# Mutations in a nanobody directed at a GIY-YIG nuclease family protein

The target was a GIY-YIG nuclease family protein from Eubacteriales, and the sequence used may represent a single domain.

Target sequence: MAKKETNAPMTGQDSTGNEKKSRAGTCPSGFYIYIGPNIKKHIQTGTIYRGTRAHALKQAAEAIKAYPLVKTLIVSGDALPEARLKVKAPGNALYANYMKLKLMGKEGK

Starting nanobody (VHH) sequence: QLQLVESGGGLVQAGGSMRLSCAASRNIRGYLTGWHRQAPGKQRELVAKILDDETLYADSVKGRFTISRDNTKNTVYLQMNSLKVEDTAVYYCAASSVDDDYDYWGQGTQVTVSS

The two are predicted to dock like this:
């Protein structure tokens, strides 16, 4: 691999800036998305939050206060392909939380 | 497509009991299932829902109605005790899953509570 990355710290301004953000725990896609069921008056499936996870959770705070499981279904754009599979697969926590939200809130109809 | 058929409705005296059954045409494991009702001139309203071992009841029926499910028989039940005249309605079975924007609905069964 790139020999300039072995043992040597890289400045965040080199050609790998996005990769450094990913390795420093930032979300490379730059967004979070709610993949749970639609909950009328609280949150819609597919709502996108640009920025950090903290910002996403702040923007969804009212919905999370009303339905704490909403927090578990706000996923990064990077995790979305896998999360869509897990949310449809019985036995996964995302699936269980999705269906529990559907039990508690019928308002998405 | 999932088909739901309700049975067990009829005429019952106030204070009496009745058990509704909802037979599904195929395996309902993993479905959110439940009962709704519609009285004449009123909007359809939730009565009870069940997902695995978790339930939710309308306030008007808490303590009087019990929803249960037998996955081996693909059947959802509604045990109705201490029936009141205001429980008179057509009762509908419903089911939904992650993959559908639609709920599946039965044709309904009439419950009439006489004073």
């Amino acid at each position: 691999m790139a020999k300039k990355e072995t043992n040597a710290p890289m400045t965040g301004q080199d050609s790998t800036g996005n990769e450094k953000k990913s390795r420093a725990g930032t979300c490379p896609s730059g967004f979070y998305i709610y993949i749970g069921p639609n909950i009328k008056k609280h949150i819609q499936t597919g709502t996108i939050y640009r920025g950090t996870r903290a910002h996403a959770l702040k923007q969804a705070a009212e919905a999370i206060k009303a339905y704490p499981l909403v927090k578990t279904l706000i996923v990064s754009g990077d995790a979305l392909p896998e999360a869509r599979l897990k949310v449809k697969a019985p036995g996964n926590a995302l699936y269980a939380n999705y269906m529990k939200l559907k039990l508690m809130g019928k308002e998405g109809k | 497509q999932l088909q739901l058929v309700e049975s067990g409705g009829g005429l019952v005296q106030a204070g009496g009991s009745m058990r509704l059954s909802c037979a599904a045409s195929r395996n309902i494991r993993g479905y959110l299932t439940g009962w709704h009702r519609q009285a004449p001139g009123k909007q359809r309203e939730l009565v009870a829902k069940i997902l695995d071992d978790e339930t939710l009841y309308a306030d008007s029926v808490k303590g009087r109605f019990t929803i249960s499910r037998d996955n081996t028989k693909n059947t959802v039940y509604l045990q109705m005790n201490s029936l009141k005249v205001e429980d008179t309605a057509v009762y509908y079975c419903a089911a939904s899953s992650v993959d559908d924007d639609y709920d599946y609905w039965g044709q309904g069964t009439q419950v009439t509570v006489s004073s």

Residues are numbered sequentially along each chain, not by an antibody scheme. The site on the target comprised V87, K88, Y95, Y98, M99, K100, K102 and L103 in helices, and N38, K106, G108 and K109 in loops.

All structures and binding outcomes were computed, and none was tested experimentally. A script made each candidate by mutating the best design so far, called the template. The first template, the starting nanobody, could not be placed confidently on the target.

## Y31V, K49R and V98L

The first candidate changed Y to V at position 31 in CDR1, K to R at position 49 in CDR2 and V to L at position 98 in CDR3. The original residues had no assignable contacts. Against the target, the candidate showed a predicted loss in affinity. It too lacked a reliable pose, leaving the loss unexplained.

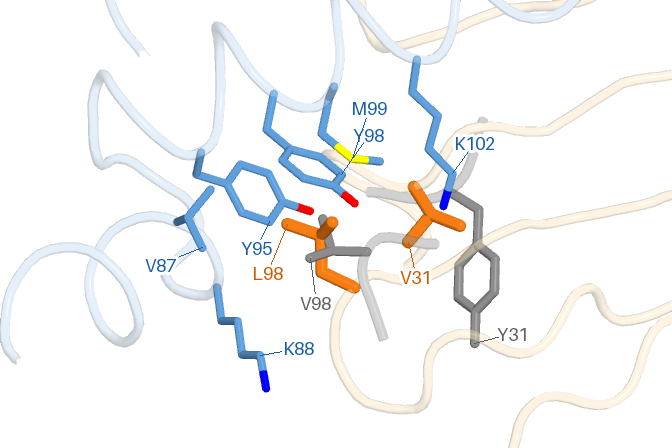
V98L and Y31V near target V87, K88, Y95, Y98, M99 and K102, with old side chains gray, new ones orange and target residues blue. Each close-up shows one of several predicted models, with close polar atoms joined by dashes; the text follows the consensus of the predictions, so the two can differ.

## V98I

The mutation V to I at position 98 enlarged a CDR3 side chain whose partners were unknown. Relative to the template, it was predicted to bind worse. No dependable pose emerged to suggest why, and the starting sequence was retained.

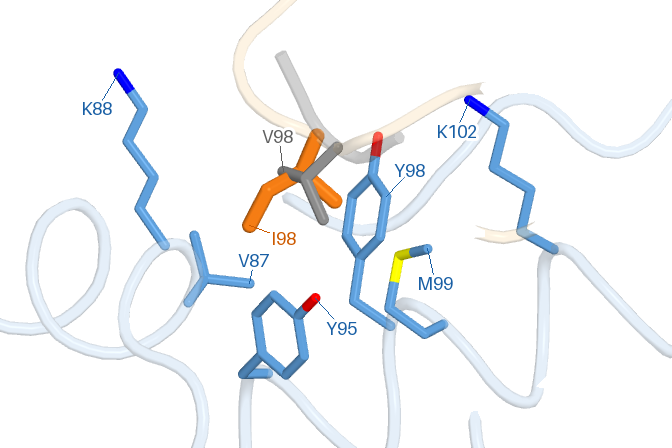
V98I with target V87, K88, Y95, Y98, M99 and K102.

## E54L, D99F and D103E

Three acidic residues without defined contacts were replaced: E to L at position 54 in CDR2, and D to F at position 99 and D to E at position 103 in CDR3. Predicted engagement was enhanced, and this candidate became the template.

A definite pose appeared. Binder L54 lay against target K100 and L103, binder F99 met target K88, Y98 and M99, and binder E103 formed a salt bridge with target K106. Nonpolar side chains probably suited this helical surface better than carboxylates, which are costly to bury, although the comparison did not separate the mutations.

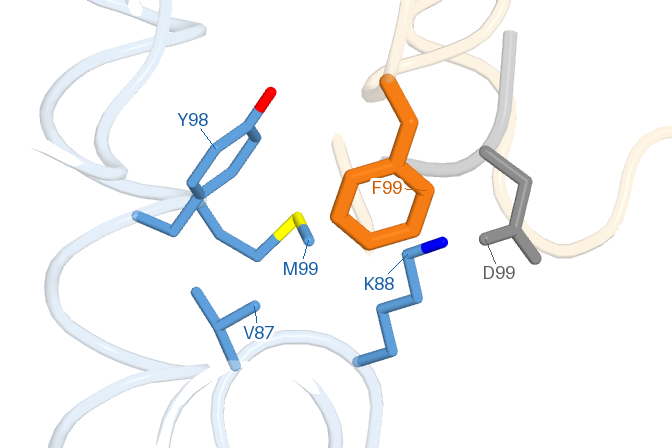
D99F with target V87, K88, Y98 and M99.

## F99D

Reverting F to D at position 99 removed the ring that rested on target K88, Y98 and M99. In the model this disfavored binding, and F99 was kept. The pose became uncertain despite binder L54 and E103, suggesting that the ring helped anchor CDR3.

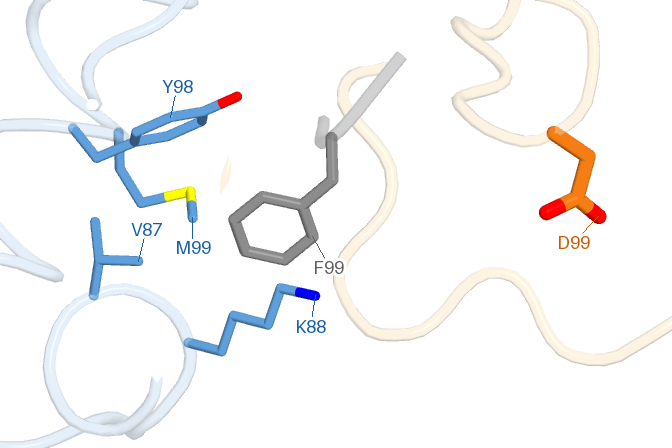
F99D laid onto the earlier design's pose, with target V87, K88, Y98 and M99.

## S96E

The mutation S to E at position 96 replaced a CDR3 serine that only grazed target K102. The candidate outperformed the template in predicted binding and succeeded it.

Binder E96 lay along K102 and formed a salt bridge with it, while a backbone hydrogen bond to that lysine passed from binder D100 to S97. The longer, negatively charged side chain probably reached a positive charge that serine could not engage.

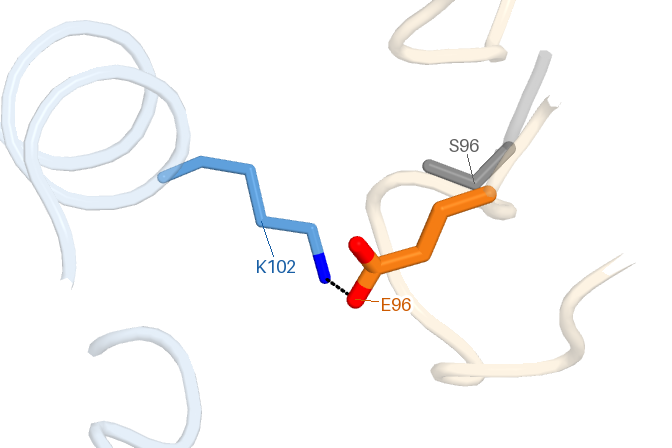
S96E with target K102.

## T55F, V98E, F99I and D101Y

This candidate combined T to F at position 55 in CDR2 with V to E at position 98, F to I at position 99 and D to Y at position 101 in CDR3. Binder T55 had brushed target L103, and V98 had contacted target Y98 and M99, with backbone hydrogen bonds to Y98 and K102. Binder F99 had covered target K88, Y98 and M99, while D101 had hydrogen-bonded to target N38 and paired with the charge of K102.

The result was a large loss in computed affinity, and the template stood. No reliable pose remained. Nonpolar packing and a salt bridge may have been lost together, but no single mutation could be blamed.

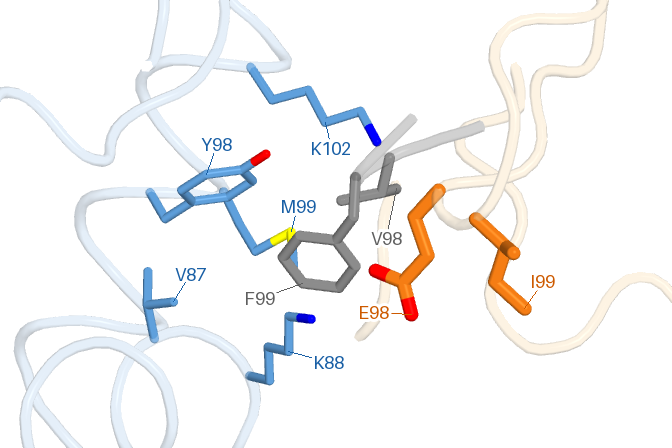
V98E and F99I with target V87, K88, Y98, M99 and K102.

## L32D, L56V and S97E

Each CDR received a mutation: L to D at position 32, L to V at position 56 and S to E at position 97. Binder L32 had leaned on target K102 and L56 on target L103, while S97 had made a backbone hydrogen bond to K102. The candidate was expected to bind far worse than the template and was discarded. Its placement was unresolved, though losing the packing of both leucines was a plausible cause.

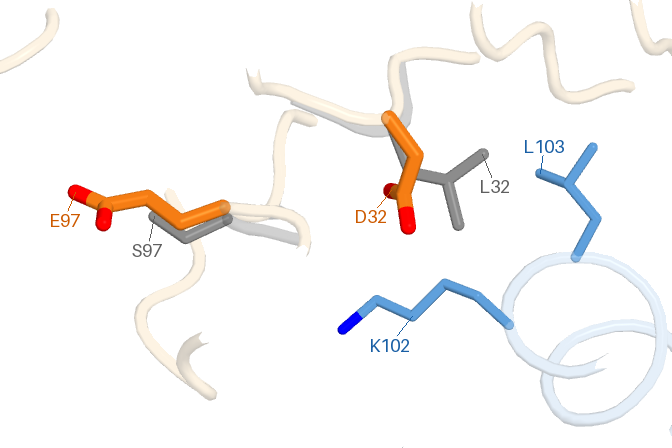
L32D and S97E with target K102 and L103.

## R29A, V98I and F99D

Here R to A at position 29 in CDR1 accompanied V to I at position 98 and F to D at position 99. Binder R29 had no persistent partner, whereas V98 and F99 both sat against target Y98 and M99. Modelled engagement was severely impaired, so the template was unchanged. The pose was again undefined, as it had been with aspartate at position 99 alone, making that mutation a likely contributor.

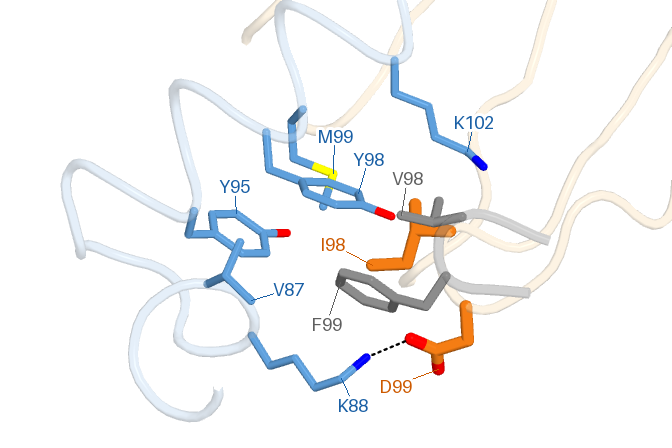
V98I and F99D with target V87, K88, Y95, Y98, M99 and K102.

## D52L, S97E, V98I and D100G

The next candidate joined D to L at position 52 in CDR2 with S to E at position 97, V to I at position 98 and D to G at position 100. Binder D52 had hydrogen-bonded to target Y95. Binder S97 and V98 had made backbone hydrogen bonds to target K102, V98 also engaging target Y98 and M99, while D100 had no lasting contact. Together the mutations favored predicted binding, and all were carried into the new template.

Binder L52 now packed against target Y95 and M99. Binder E97 and I98 preserved the backbone bonds, with I98 packing only against M99, and G100 added a backbone bond to target K102. Binder E96 also gained packing and a salt bridge with target K106. Wider nonpolar coverage and a more pliable CDR3 may both have helped. Since E97 and I98 had each appeared in rejected candidates, neither could be assumed beneficial alone.

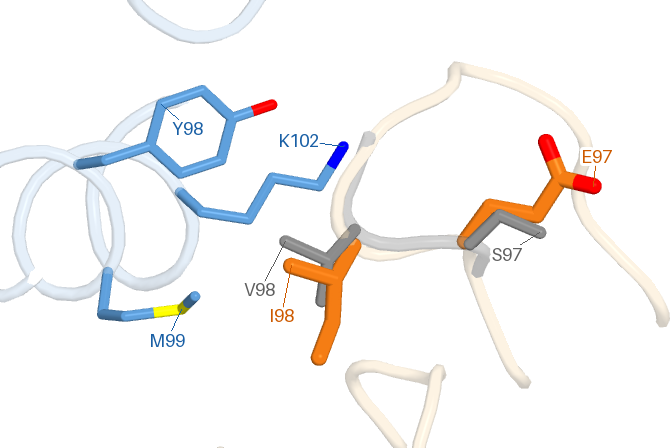
V98I and S97E with target Y98, M99 and K102.

## I50Y, L56M, D101F and E103R

The mutations were I to Y at position 50 and L to M at position 56 in CDR2, with D to F at position 101 and E to R at position 103 in CDR3. Binder L56 had contacted target L103, which I50 scarcely reached. Binder D101 had hydrogen-bonded to target N38, and E103 had formed salt bridges with target K106 and K109. The candidate underperformed the template in predicted binding and was set aside.

In a shifted pose, binder Y50 had no stable partner, M56 touched target L103 and M104, F101 touched target N38 and T45, and R103 bonded to the backbone of target E107. Binder K49 gained a hydrogen bond to the backbone of target G105, but binder L32, L54 and E96 each lost some packing. The new contacts apparently did not compensate for this and for the missing salt bridges.

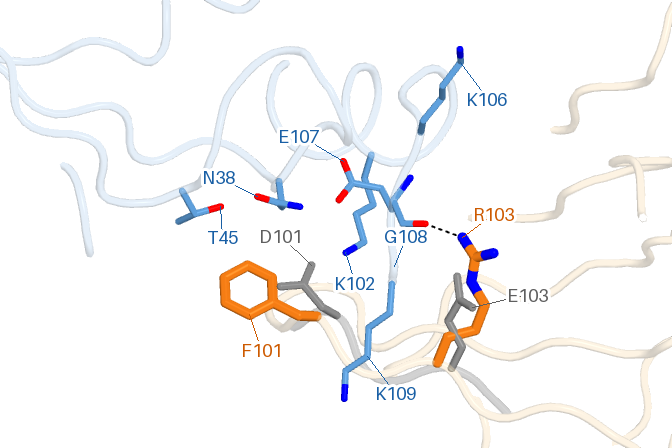
D101F and E103R with target N38, T45, K102, K106, E107, G108 and K109.

## L32Y, I98Q and E103D

This candidate carried L to Y at position 32, I to Q at position 98 and E to D at position 103. Binder L32 had rested on target K102 and L103, I98 had packed against target M99, and E103 had paired with target K106 and K109. Predicted affinity fell sharply, and the template was retained. Without a credible pose, crowding by tyrosine, the polarity of glutamine and the shorter reach of aspartate all remained possible causes.

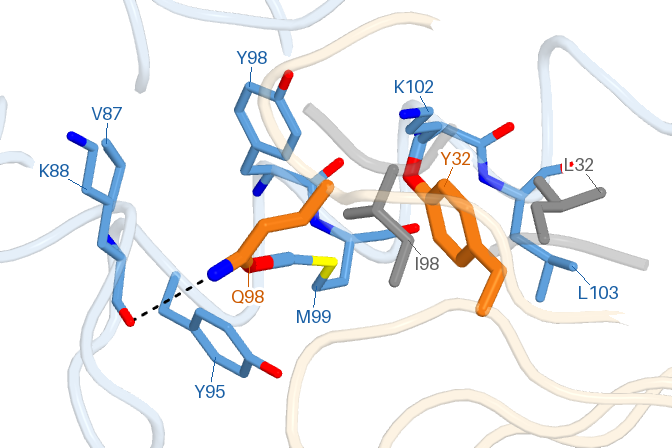
I98Q and L32Y with target V87, K88, Y95, Y98, M99, K102 and L103.

## F99M

The mutation F to M at position 99 put a flexible nonpolar chain in place of the ring contacting target K88, Y98 and M99. It was predicted to bind far worse than the template and was not kept. The new methionine still reached target K88 and Y98 but no longer target M99, suggesting that spanning this patch took a broad, rigid ring.

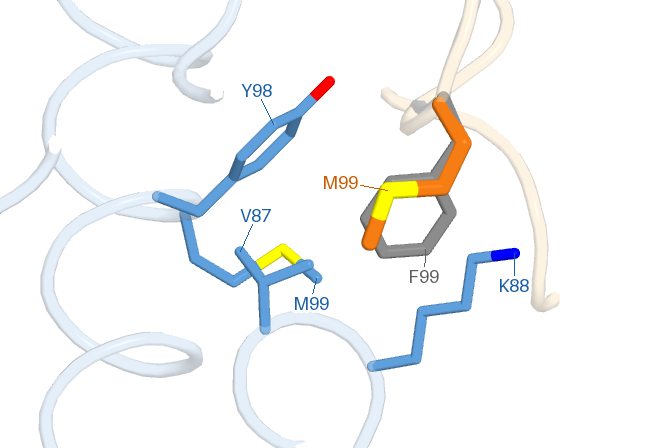
F99M with target V87, K88, Y98 and M99.

## L54I, E96Q and G100V

Next came L to I at position 54, E to Q at position 96 and G to V at position 100. Binder L54 had touched target K100 and L103, E96 had formed salt bridges with target K102 and K106, and G100 had made a backbone bond to K102. Predicted engagement was greatly impaired, and the candidate was dropped. It could not be positioned with confidence. Neutral glutamine cannot form salt bridges and valine restricts the backbone more than glycine, but neither effect was isolated.

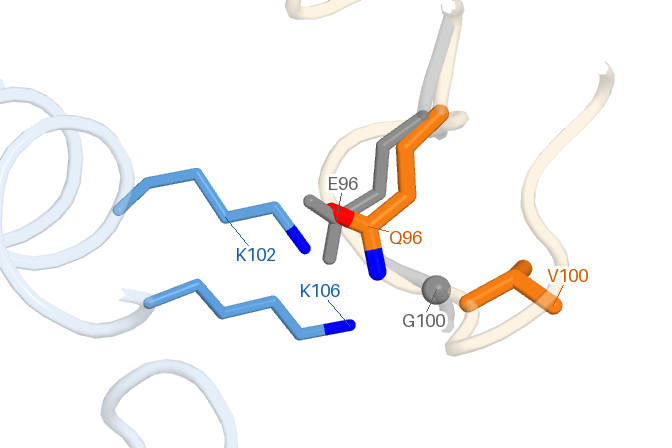
E96Q and G100V laid onto the earlier design's pose, with target K102 and K106.

## F99I

The mutation F to I at position 99, now made alone, offered a branched aliphatic side chain where the ring had met target K88, Y98 and M99. It strongly disfavored modelled binding, and F99 stayed. No convincing pose was found. As with methionine, hydrophobicity without the ring's size and shape seemed insufficient.

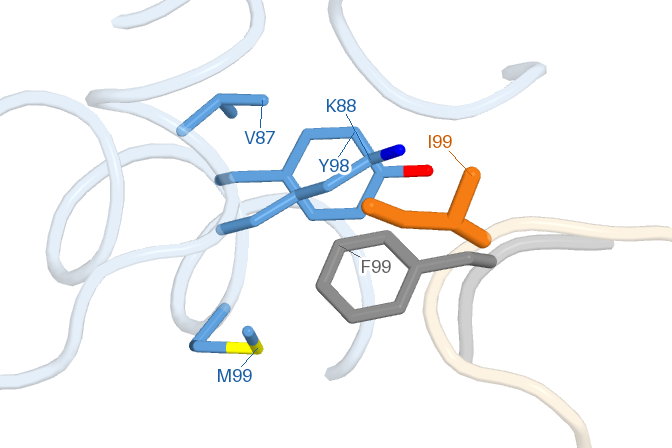
F99I with target V87, K88, Y98 and M99.

## L54V

The mutation L to V at position 54 shortened the CDR2 side chain lying across target K100 and L103. The candidate fell short of the template in predicted binding and was rejected. Binder V54 kept the contact with L103 but lost K100, probably because it could not reach both.

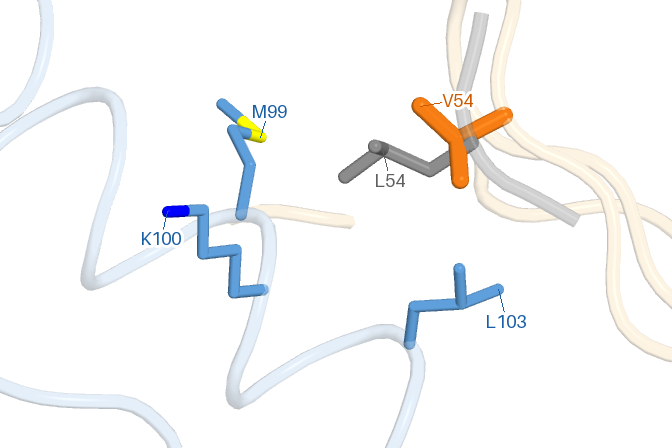
L54V with target M99, K100 and L103.

## I98E

The mutation I to E at position 98 introduced a charge where isoleucine had contacted target M99 and made backbone bonds to target Y98 and K102. Computed affinity dropped greatly, and I98 was retained.

Binder E98 still engaged target M99 and K102 and gained a hydrogen bond to Y95, but lost the bond to Y98. Binder F99 gained contact with target Y95, while binder L32 and K49 left target L103 and packed against K106. Accommodating a carboxylate beside a nonpolar patch appeared to disturb the wider interface.

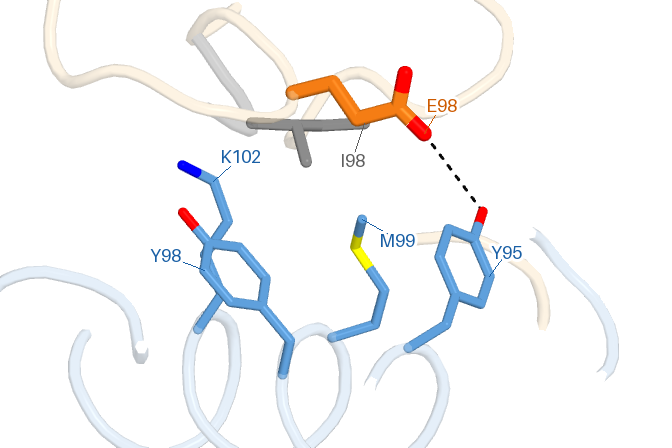
I98E with target Y95, Y98, M99 and K102.

## The resulting design and the target's preferences

The best design was the template carrying L52, L54, E96, E97, I98, F99, G100 and E103 as its mutations. It was predicted to bind far better than the starting nanobody, with a confidently modelled interface.

Final sequence: QLQLVESGGGLVQAGGSMRLSCAASRNIRGYLTGWHRQAPGKQRELVAKILLDLTLYADSVKGRFTISRDNTKNTVYLQMNSLKVEDTAVYYCAAEEIFGDYEYWGQGTQVTVSS

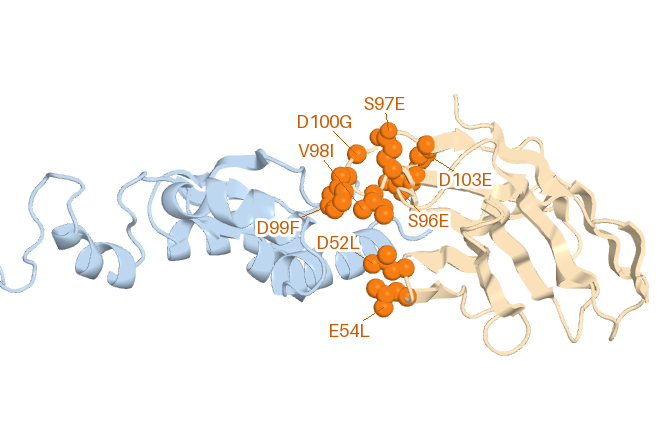
The final complex, with the target pale blue, the binder pale orange and side chains that differ from the start as orange spheres.

The predictions favored nonpolar coverage of the target's helical surface. Single mutations gave the clearest evidence, supporting an aromatic F at binder position 99 over D, M or I, the reach of L at position 54 over V, and nonpolar I at position 98 over E. Binder L32, L51, L52 and L56 extended this coverage across target Y95, M99, K102 and L103.

Beside that patch, the predictions favored long acidic side chains facing the target's lysines: binder E96 for K102 and K106 and, on evidence from combined mutations only, E103 for K106 and K109. Binder positions 97, 98 and 100 held target K102 through backbone hydrogen bonds, and D101 bonded to target N38. Binder K49 bonded to the target backbone at L103 and K106, and framework H36 and L46 met target K109 and G108, respectively.

The predictions argued against placing carboxylates at binder positions 98 and 99, giving up the ring at 99 or shortening the leucine at 54. Less certainly, they also disfavored replacing the leucines at 32 and 56 or removing the negative charges at 96 and 103.